The surface of UPF0237 protein BTN85_0078 that the binder covers has two adjoining parts. One is a face of β-strands, where leucine, phenylalanine and small polar side chains lie beside a cluster of acidic residues. The other is a helix near the C-terminus and the tail that follows it. The binder is a nanobody (VHH) of 115 residues.

Target sequence: MTKGDIVVITVQGPDHPGIVASVTSILAEHNVNIEDISQTVDRDIFTMLLFADVEGSDTSFKNLKEKLKNEGEKQGVTVQLQYEEIFRQMHRV

Starting nanobody: QLQLVESGGGLVQAGGSMRLSCAASRNTLFAIVGWHRQAPGKQRELVAKILARRIDYADSVKGRFTISRDNTKNTVYLQMNSLKVEDTAVYYCAAIDVPTEDLYWGQGTQVTVSS

Folding the sequences together gives this model.
């Protein structure tokens, strides 16, 4: 199990080739390791959730979030970045 | 809008089993889905939660309860085995949509474990 900060990335929008490659290329560029991916296509809508470790990242969370958001816009999909802490938020509700 | 409806509660003998269902009005792939419970006079507590393949349990239920999901039915389950009287509570399904951070609750289902 990799130690460090885990982020959750959600991707949704019209399916087309290259969505996964575009998102994962940004992660690789910044030395962000992907831990697991869940994805599906339903009625031509691509949906993906991935967990990634930003411990080794060469950029800030804010910059990574902005780059992913901008790449999503370029690809016609919505990309969101959250810390795994949101998963712990369920504990406090 | 996401609507959650719990079902499956009722009366069961100690040592018995019961399965709760939380039916969602749309898919919950992007949602953290949790089962909470509130016993009389106590604060509501998280029992189990799931996001994609990541699952976590309260220590008091580990080894006895199993959370699972069936995405074809938009339903999350809580299988409760080896039930104890102290498991008696109203069980609530909750979901947090990760992109929006919006929180949704079901109405709750009563589980009563008799000795």
């Amino acid at each position: 199990m990799t130690k460090g900060d885990i982020v959750v990335i959600t991707v949704q929008g019209p399916d087309h080739p290259g969505i996964v490659a575009s998102v994962t290329s940004i992660l690789a560029e910044h030395n962000v390791n992907i831990e697991d991916i869940s994805q599906t296509v339903d009625r031509d809508i691509f949906t993906m959730l991935l967990f990634a470790d930003v411990e080794g990242s060469d950029t800030s969370f804010k910059n990574l979030k902005e780059k992913l958001k901008n790449e999503g816009e370029k690809q016609g999909v919505t990309v969101q970045l959250q810390y795994e802490e949101i998963f712990r938020q369920m504990h406090r509700v | 809008q996401l609507q959650l409806v719990e079902s499956g509660g009722g009366l069961v003998q100690a040592g018995g089993s019961m399965r709760l269902s939380c039916a969602a009005s749309r898919n919950t792939l992007f949602a953290i889905v949790g089962w909470h419970r509130q016993a009389p006079g106590k604060q509501r507590e998280l029992v189990a939660k799931i996001l994609a393949r990541r699952i976590d349990y309260a220590d008091s239920v580990k080894g006895r309860f199993t959370i699972s999901r069936d995405n074809t039915k938009n339903t999350v389950y809580l299988q409760m085995n080896s039930l104890k009287v102290e498991d008696t509570a109203v069980y609530y399904c909750a979901a947090i949509d990760v992109p929006t951070e919006d929180l949704y609750w079901g109405q709750g289902t009563q589980v009563t474990v008799s000795s």

Residues are numbered sequentially along each chain, not by an antibody scheme. All structures and changes in binding described here come from computation, not experiment.

In the starting design, CDR1 rests on the strands through L29 and F30 and reaches the helix and tail through I32. In CDR2, L51 lies against target L49, F51 and F87, while R54 pairs with the acidic cluster. CDR3 and nearby framework residues cover much of the helix and tail. Each variant is made from, and compared with, the running best, which is initially this design.

K49W, in CDR2, is predicted to be neutral. The lysine hydrogen bonds to the backbone of target F87 and lies against F87 and M90, whereas tryptophan retains only the packing against F87. Its broad ring may compensate for what is lost, but the mutation is not carried forward.

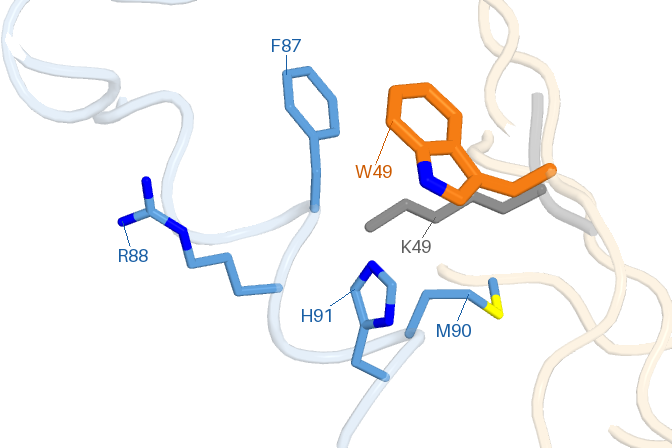
K49W beside target F87, R88, M90 and H91, with the old side chain in gray, the new one in orange and target residues in blue. The close-ups each come from a single predicted structure, whose polar contacts are dashed; only those that persist from model to model count as bonds in the text.

With R53S, also in CDR2, predicted affinity is higher. The arginine hydrogen bonds to the backbone of target I37, and serine bonds instead to the neighbouring D36. A short side chain may fit beside this strand without the cost of immobilising a long, flexible one. This variant becomes the running best.

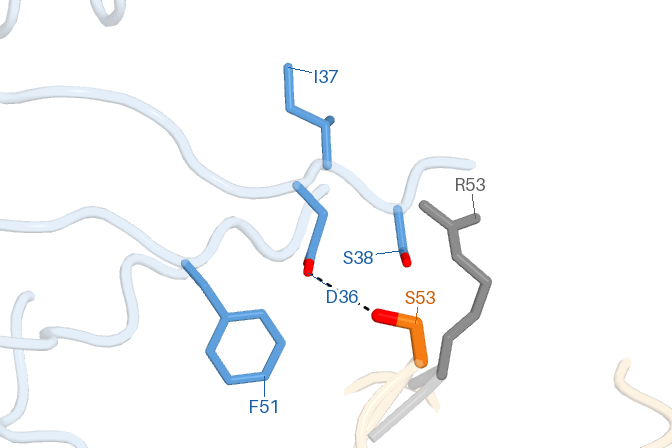
R53S with target D36, I37, S38 and F51.

I50M+I96P comes out far behind in the prediction. I50 in CDR2 only grazes target F87, while I96 in CDR3 packs against target Q89 and M90. The variant cannot be placed reliably on the target, so its contacts are unknown. Proline may distort the base of CDR3, although its effect cannot be separated from that of the methionine.

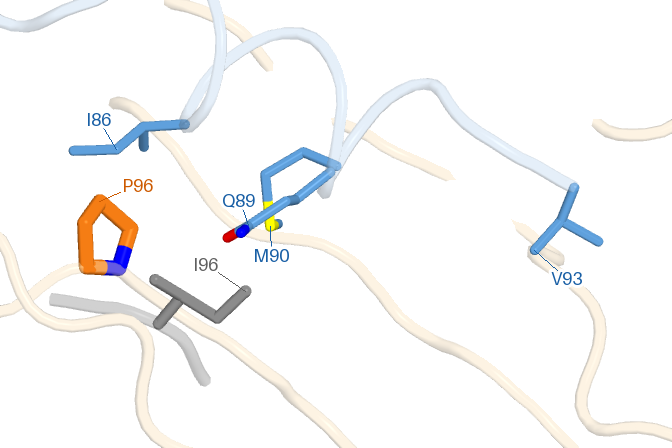
I96P with target I86, Q89, M90 and V93.

R54W+I96F is predicted to be strongly deleterious. Tryptophan at CDR2 position 54 lies against target I6, F51, E84 and F87 but gives up the arginine's salt bridges to target E35, D36 and E84. Phenylalanine at position 96 meets target I86 and Q89 and no longer packs against M90. The added aromatic surface apparently does not repay these combined losses.

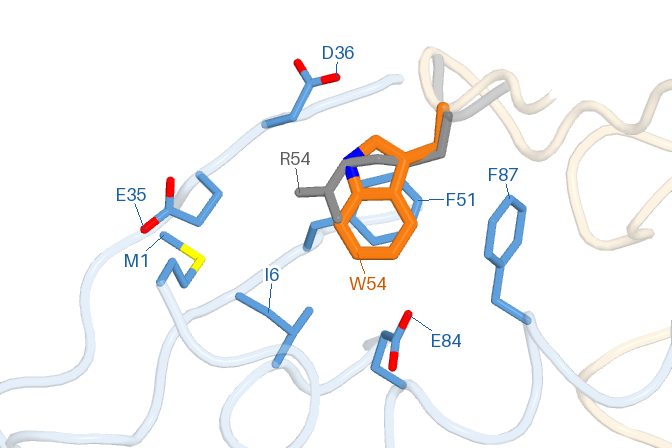
R54W among target I6, E35, D36, F51, E84 and F87.

For I96E+E101K, both in CDR3, predicted affinity is lower. I96 had packed against target Q89 and M90, and E101 against target I86, but their replacements make only glancing contact. Framework residues H36 and L46 also lose their packing against target M90. The new arrangement of charges seems to loosen the hold on this largely nonpolar patch.

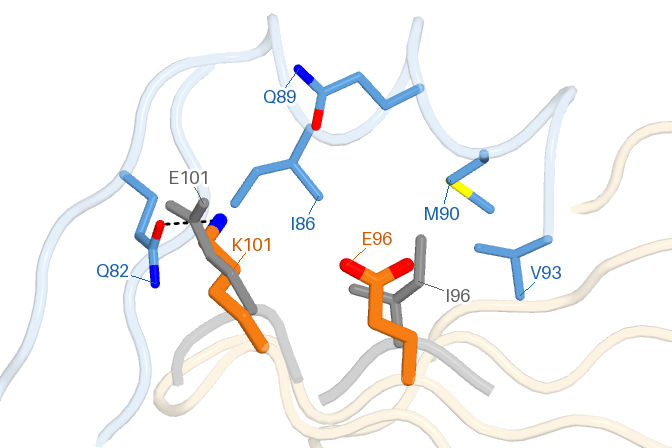
I96E+E101K with target Q82, I86, Q89, M90 and V93.

The CDR2 pair A52L+R54V falls far behind in the prediction. A52 sits just within reach of target S38, L49 and F51, where leucine may be too large, and valine cannot reproduce the salt bridges of R54. No dependable model of the complex emerges, and either mutation could be responsible.

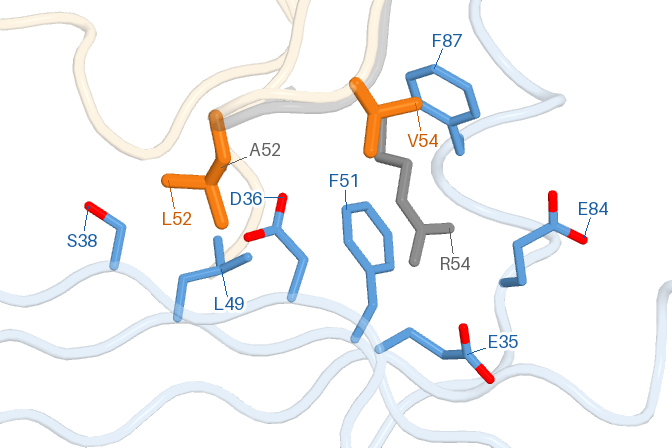
A52L+R54V with target E35, D36, S38, L49, F51 and E84.

S53R+P99I is predicted to be deleterious. The restored arginine regains its bond to the backbone of target I37 and forms a salt bridge with target D36, which binder R54 loses, so the adjacent arginines may compete. In CDR3, isoleucine packs against target Q80, which proline only brushed. The result agrees with the earlier preference for serine over arginine at position 53, leaving the contribution of P99I uncertain.

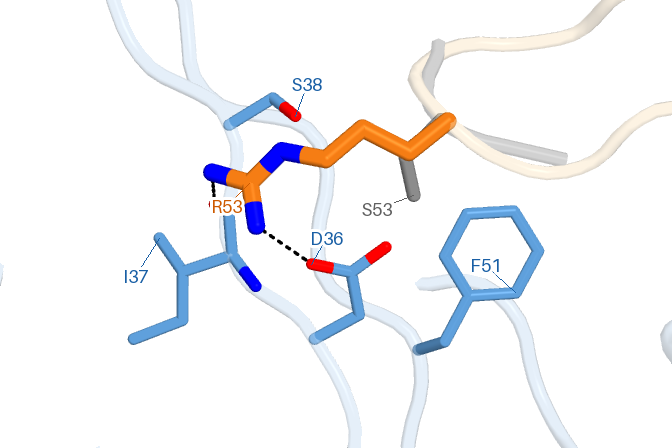
S53R with target D36, I37, S38 and F51.

F30I, in CDR1, gives a much lower predicted affinity. The phenylalanine spreads across target T10, Q12, T47, M48 and L49, and with isoleucine in its place the binder has no trustworthy modelled position. In this background, the smaller, branched side chain may be insufficient to anchor the loop on the strands.

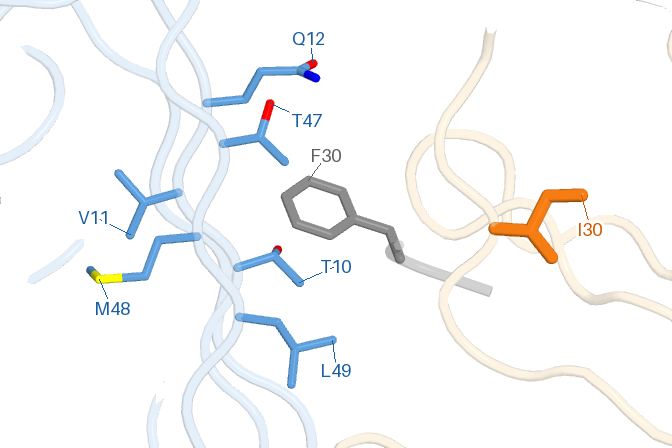
F30I, laid onto the earlier design's pose, with target T10, Q12, T47, M48 and L49.

L29N+A52W is predicted to be strongly deleterious. L29 in CDR1 rests against target S38 and T47, and asparagine would offer them less nonpolar surface. Tryptophan at position 52 would bring a large ring close to the strands, where it may not fit. Both explanations are tentative, since the complex cannot be modelled with confidence.

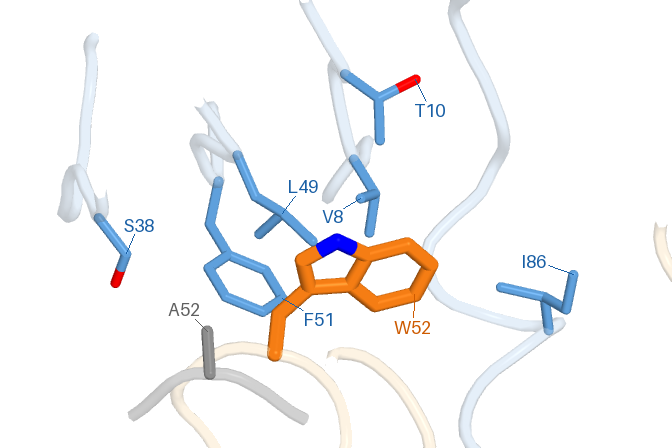
A52W, laid onto the earlier design's pose, with target V8, T10, S38, L49, F51 and I86.

Predicted affinity is much lower for K49G+V98P. Glycine removes the side chain that bonds to the backbone of target F87. V98 in CDR3 packs against target Q82 and I86 and makes a backbone hydrogen bond to Q82, which proline, lacking an amide hydrogen, may be unable to maintain. There is no reliable structure to show what becomes of either site.

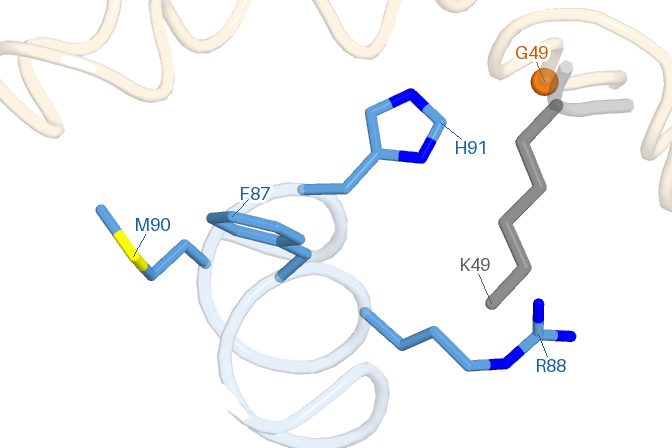
K49G with target F87, R88, M90 and H91.

F30I+I96Q comes out ahead in the prediction and becomes the running best, with R53S retained. I30 covers target T10, Q12, T47 and L49, while Q96 keeps the packing against target M90 and adds a hydrogen bond to the backbone of target H91. Contacts shift along the tail: binder I32 and H36 gain hydrogen bonds to H91, and binder H36, L46 and K49 cease to pack against M90. Because F30I alone is strongly deleterious in the prediction, I96Q accounts for the rescue, plausibly by securing the tail. Whether I96Q would do as well alongside F30 is untested.

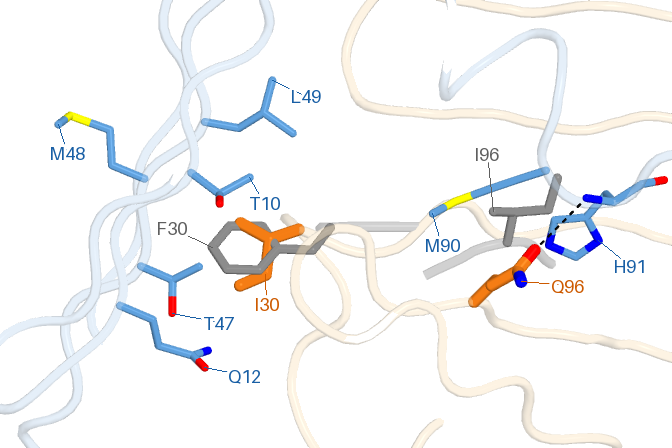
F30I+I96Q with target T10, Q12, T47, L49, M90 and H91.

N27K+L29Q, in CDR1, is predicted to be strongly deleterious. N27 lies at the fringe of target T40, D42 and T47, and lysine settles against D42 without forming a salt bridge. Glutamine exchanges the leucine's packing against target S38, Q39 and T47 for a hydrogen bond to S38 and contact with T40. These polar replacements together seem a poor substitute for the original fit.

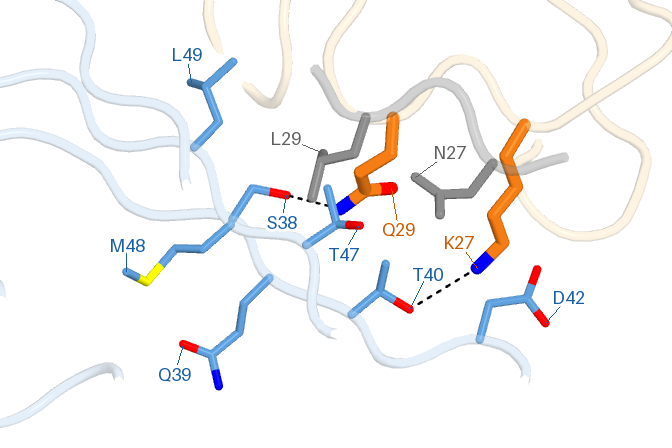
N27K+L29Q with target S38, Q39, T40, D42 and T47.

The prediction places I32Q+R54E far behind the running best. I32 in CDR1 now lies against target F87, M90 and H91, and R54 forms a salt bridge with target E84. The variant has no credible modelled arrangement, perhaps because it puts a polar group in a hydrophobic contact and a negative charge beside the acidic cluster.

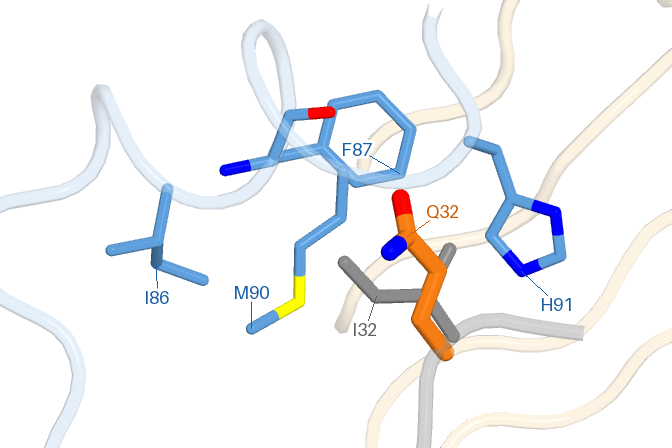
I32Q, laid onto the earlier design's pose, with target I86, F87, M90 and H91.

L29Q on its own lowers predicted affinity. Glutamine hydrogen bonds to the backbone and side chain of target S38 and meets Q39 and T40, but loses the leucine's contact with target T47. The new bonds may not repay the cost of removing an amide from water. The loss is smaller than for N27K+L29Q, suggesting that N27K adds a penalty in that pair.

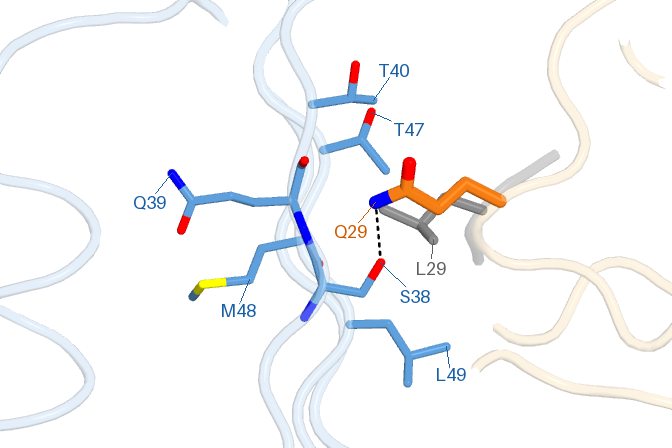
L29Q with target S38, Q39, T40 and T47.

At the same position, L29I is predicted to be neutral and is not retained. Isoleucine preserves the packing against target S38, Q39 and T47 and adds T40, while binder I30 loses contact with target Q12 and L49. Set beside L29Q, this suggests that nonpolar character matters more here than exact shape.

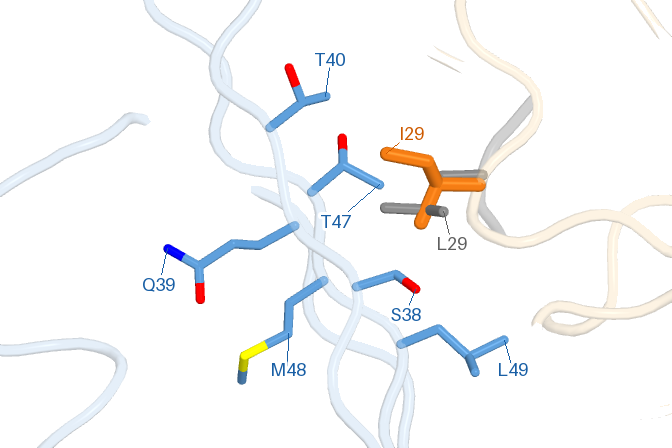
L29I with target S38, Q39, T40 and T47.

I30L leaves predicted affinity essentially unchanged. Leucine covers the same target residues as isoleucine, namely T10, Q12, T47 and L49, so the site appears to accept either isomer when binder Q96 is present. The running best keeps I30.

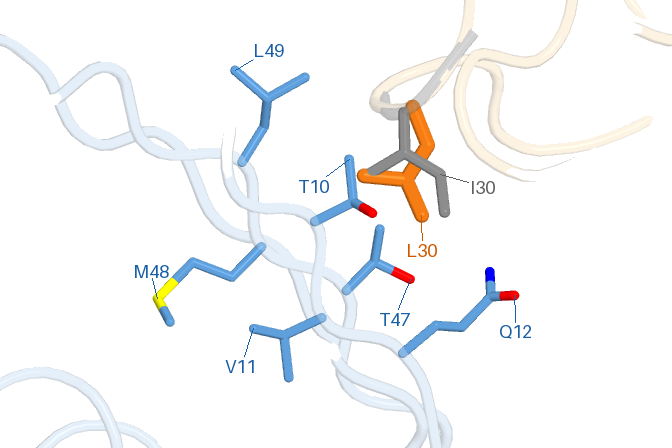
I30L with target T10, Q12, T47 and L49.

With I32P, predicted affinity is much lower. Proline retains the contact with target M90 and the backbone hydrogen bond to target H91, but no longer packs against F87 or H91. Binder K49 and R54 also lose their hold on target F87. Although new contacts appear elsewhere, including one between binder V98 and F87, the pattern suggests that I32 helps organise the interface around that ring.

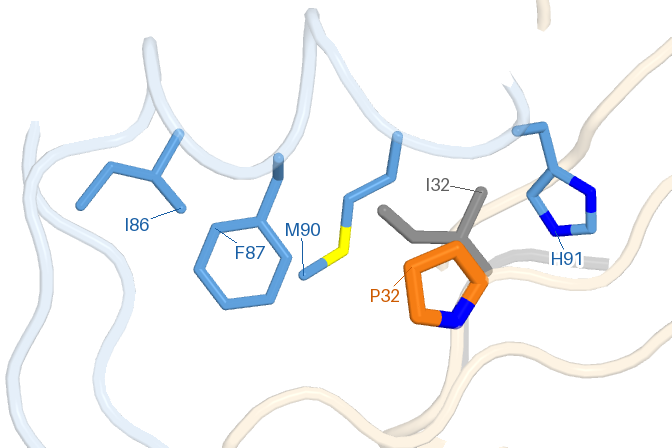
I32P with target I86, F87, M90 and H91.

A52G+S53A, in CDR2, is predicted to be beneficial and is carried forward. Glycine only skims target L49, and alanine gives up the serine's hydrogen bond to target D36, while binder L29 gains packing against target L49. The contacts at the mutated positions do not explain the gain. Smaller residues may let the loop settle more easily, but neither mutation can be credited alone.

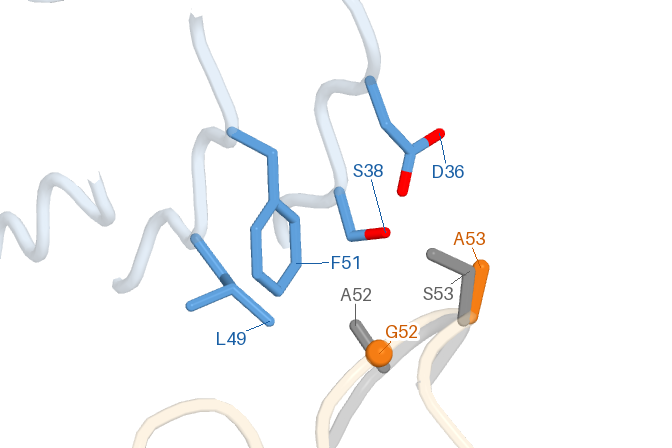
A52G+S53A with target D36, S38, L49 and F51.

This variant is the best overall. It differs from the start by F30I+A52G+R53A+I96Q, comes out far ahead of it in the prediction, and has a confidently modelled interface.

Final nanobody: QLQLVESGGGLVQAGGSMRLSCAASRNTLIAIVGWHRQAPGKQRELVAKILGARIDYADSVKGRFTISRDNTKNTVYLQMNSLKVEDTAVYYCAAQDVPTEDLYWGQGTQVTVSS

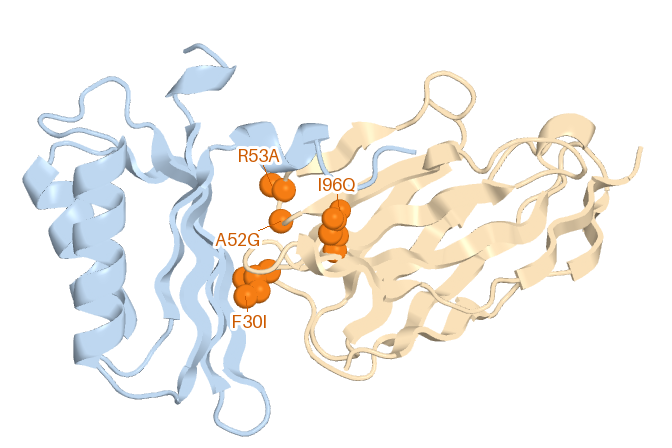
The whole final complex, with the target in pale blue, the binder in pale orange and the side chains that differ from the start as orange spheres.

On the target's strands, the predictions favor nonpolar side chains at binder positions 29 and 30. Leucine and isoleucine serve about equally at both, although replacing F30 is tolerated only in variants that also carry Q96. At the helix and tail, they favor I32 against target F87, M90 and H91, together with a glutamine at position 96 that can both pack against M90 and bond to the backbone of H91. In CDR2, they favor small residues at positions 52 and 53, flanked by L51 on the hydrophobic patch and R54 beside target E35 and E84. Every variant lacking R54 falls far behind, though each carries a second mutation.

The clearest things to avoid are proline at position 32 and glutamine at position 29. Paired mutations also argue, less directly, against bulk at position 52, lysine at position 27, proline at position 98, and proline, glutamate or phenylalanine at position 96. Overall, the predictions favor a binder that keeps nonpolar cover on the strands, holds CDR2 compact with a positive charge toward the acidic cluster, and offers hydrogen bonds to the target's tail.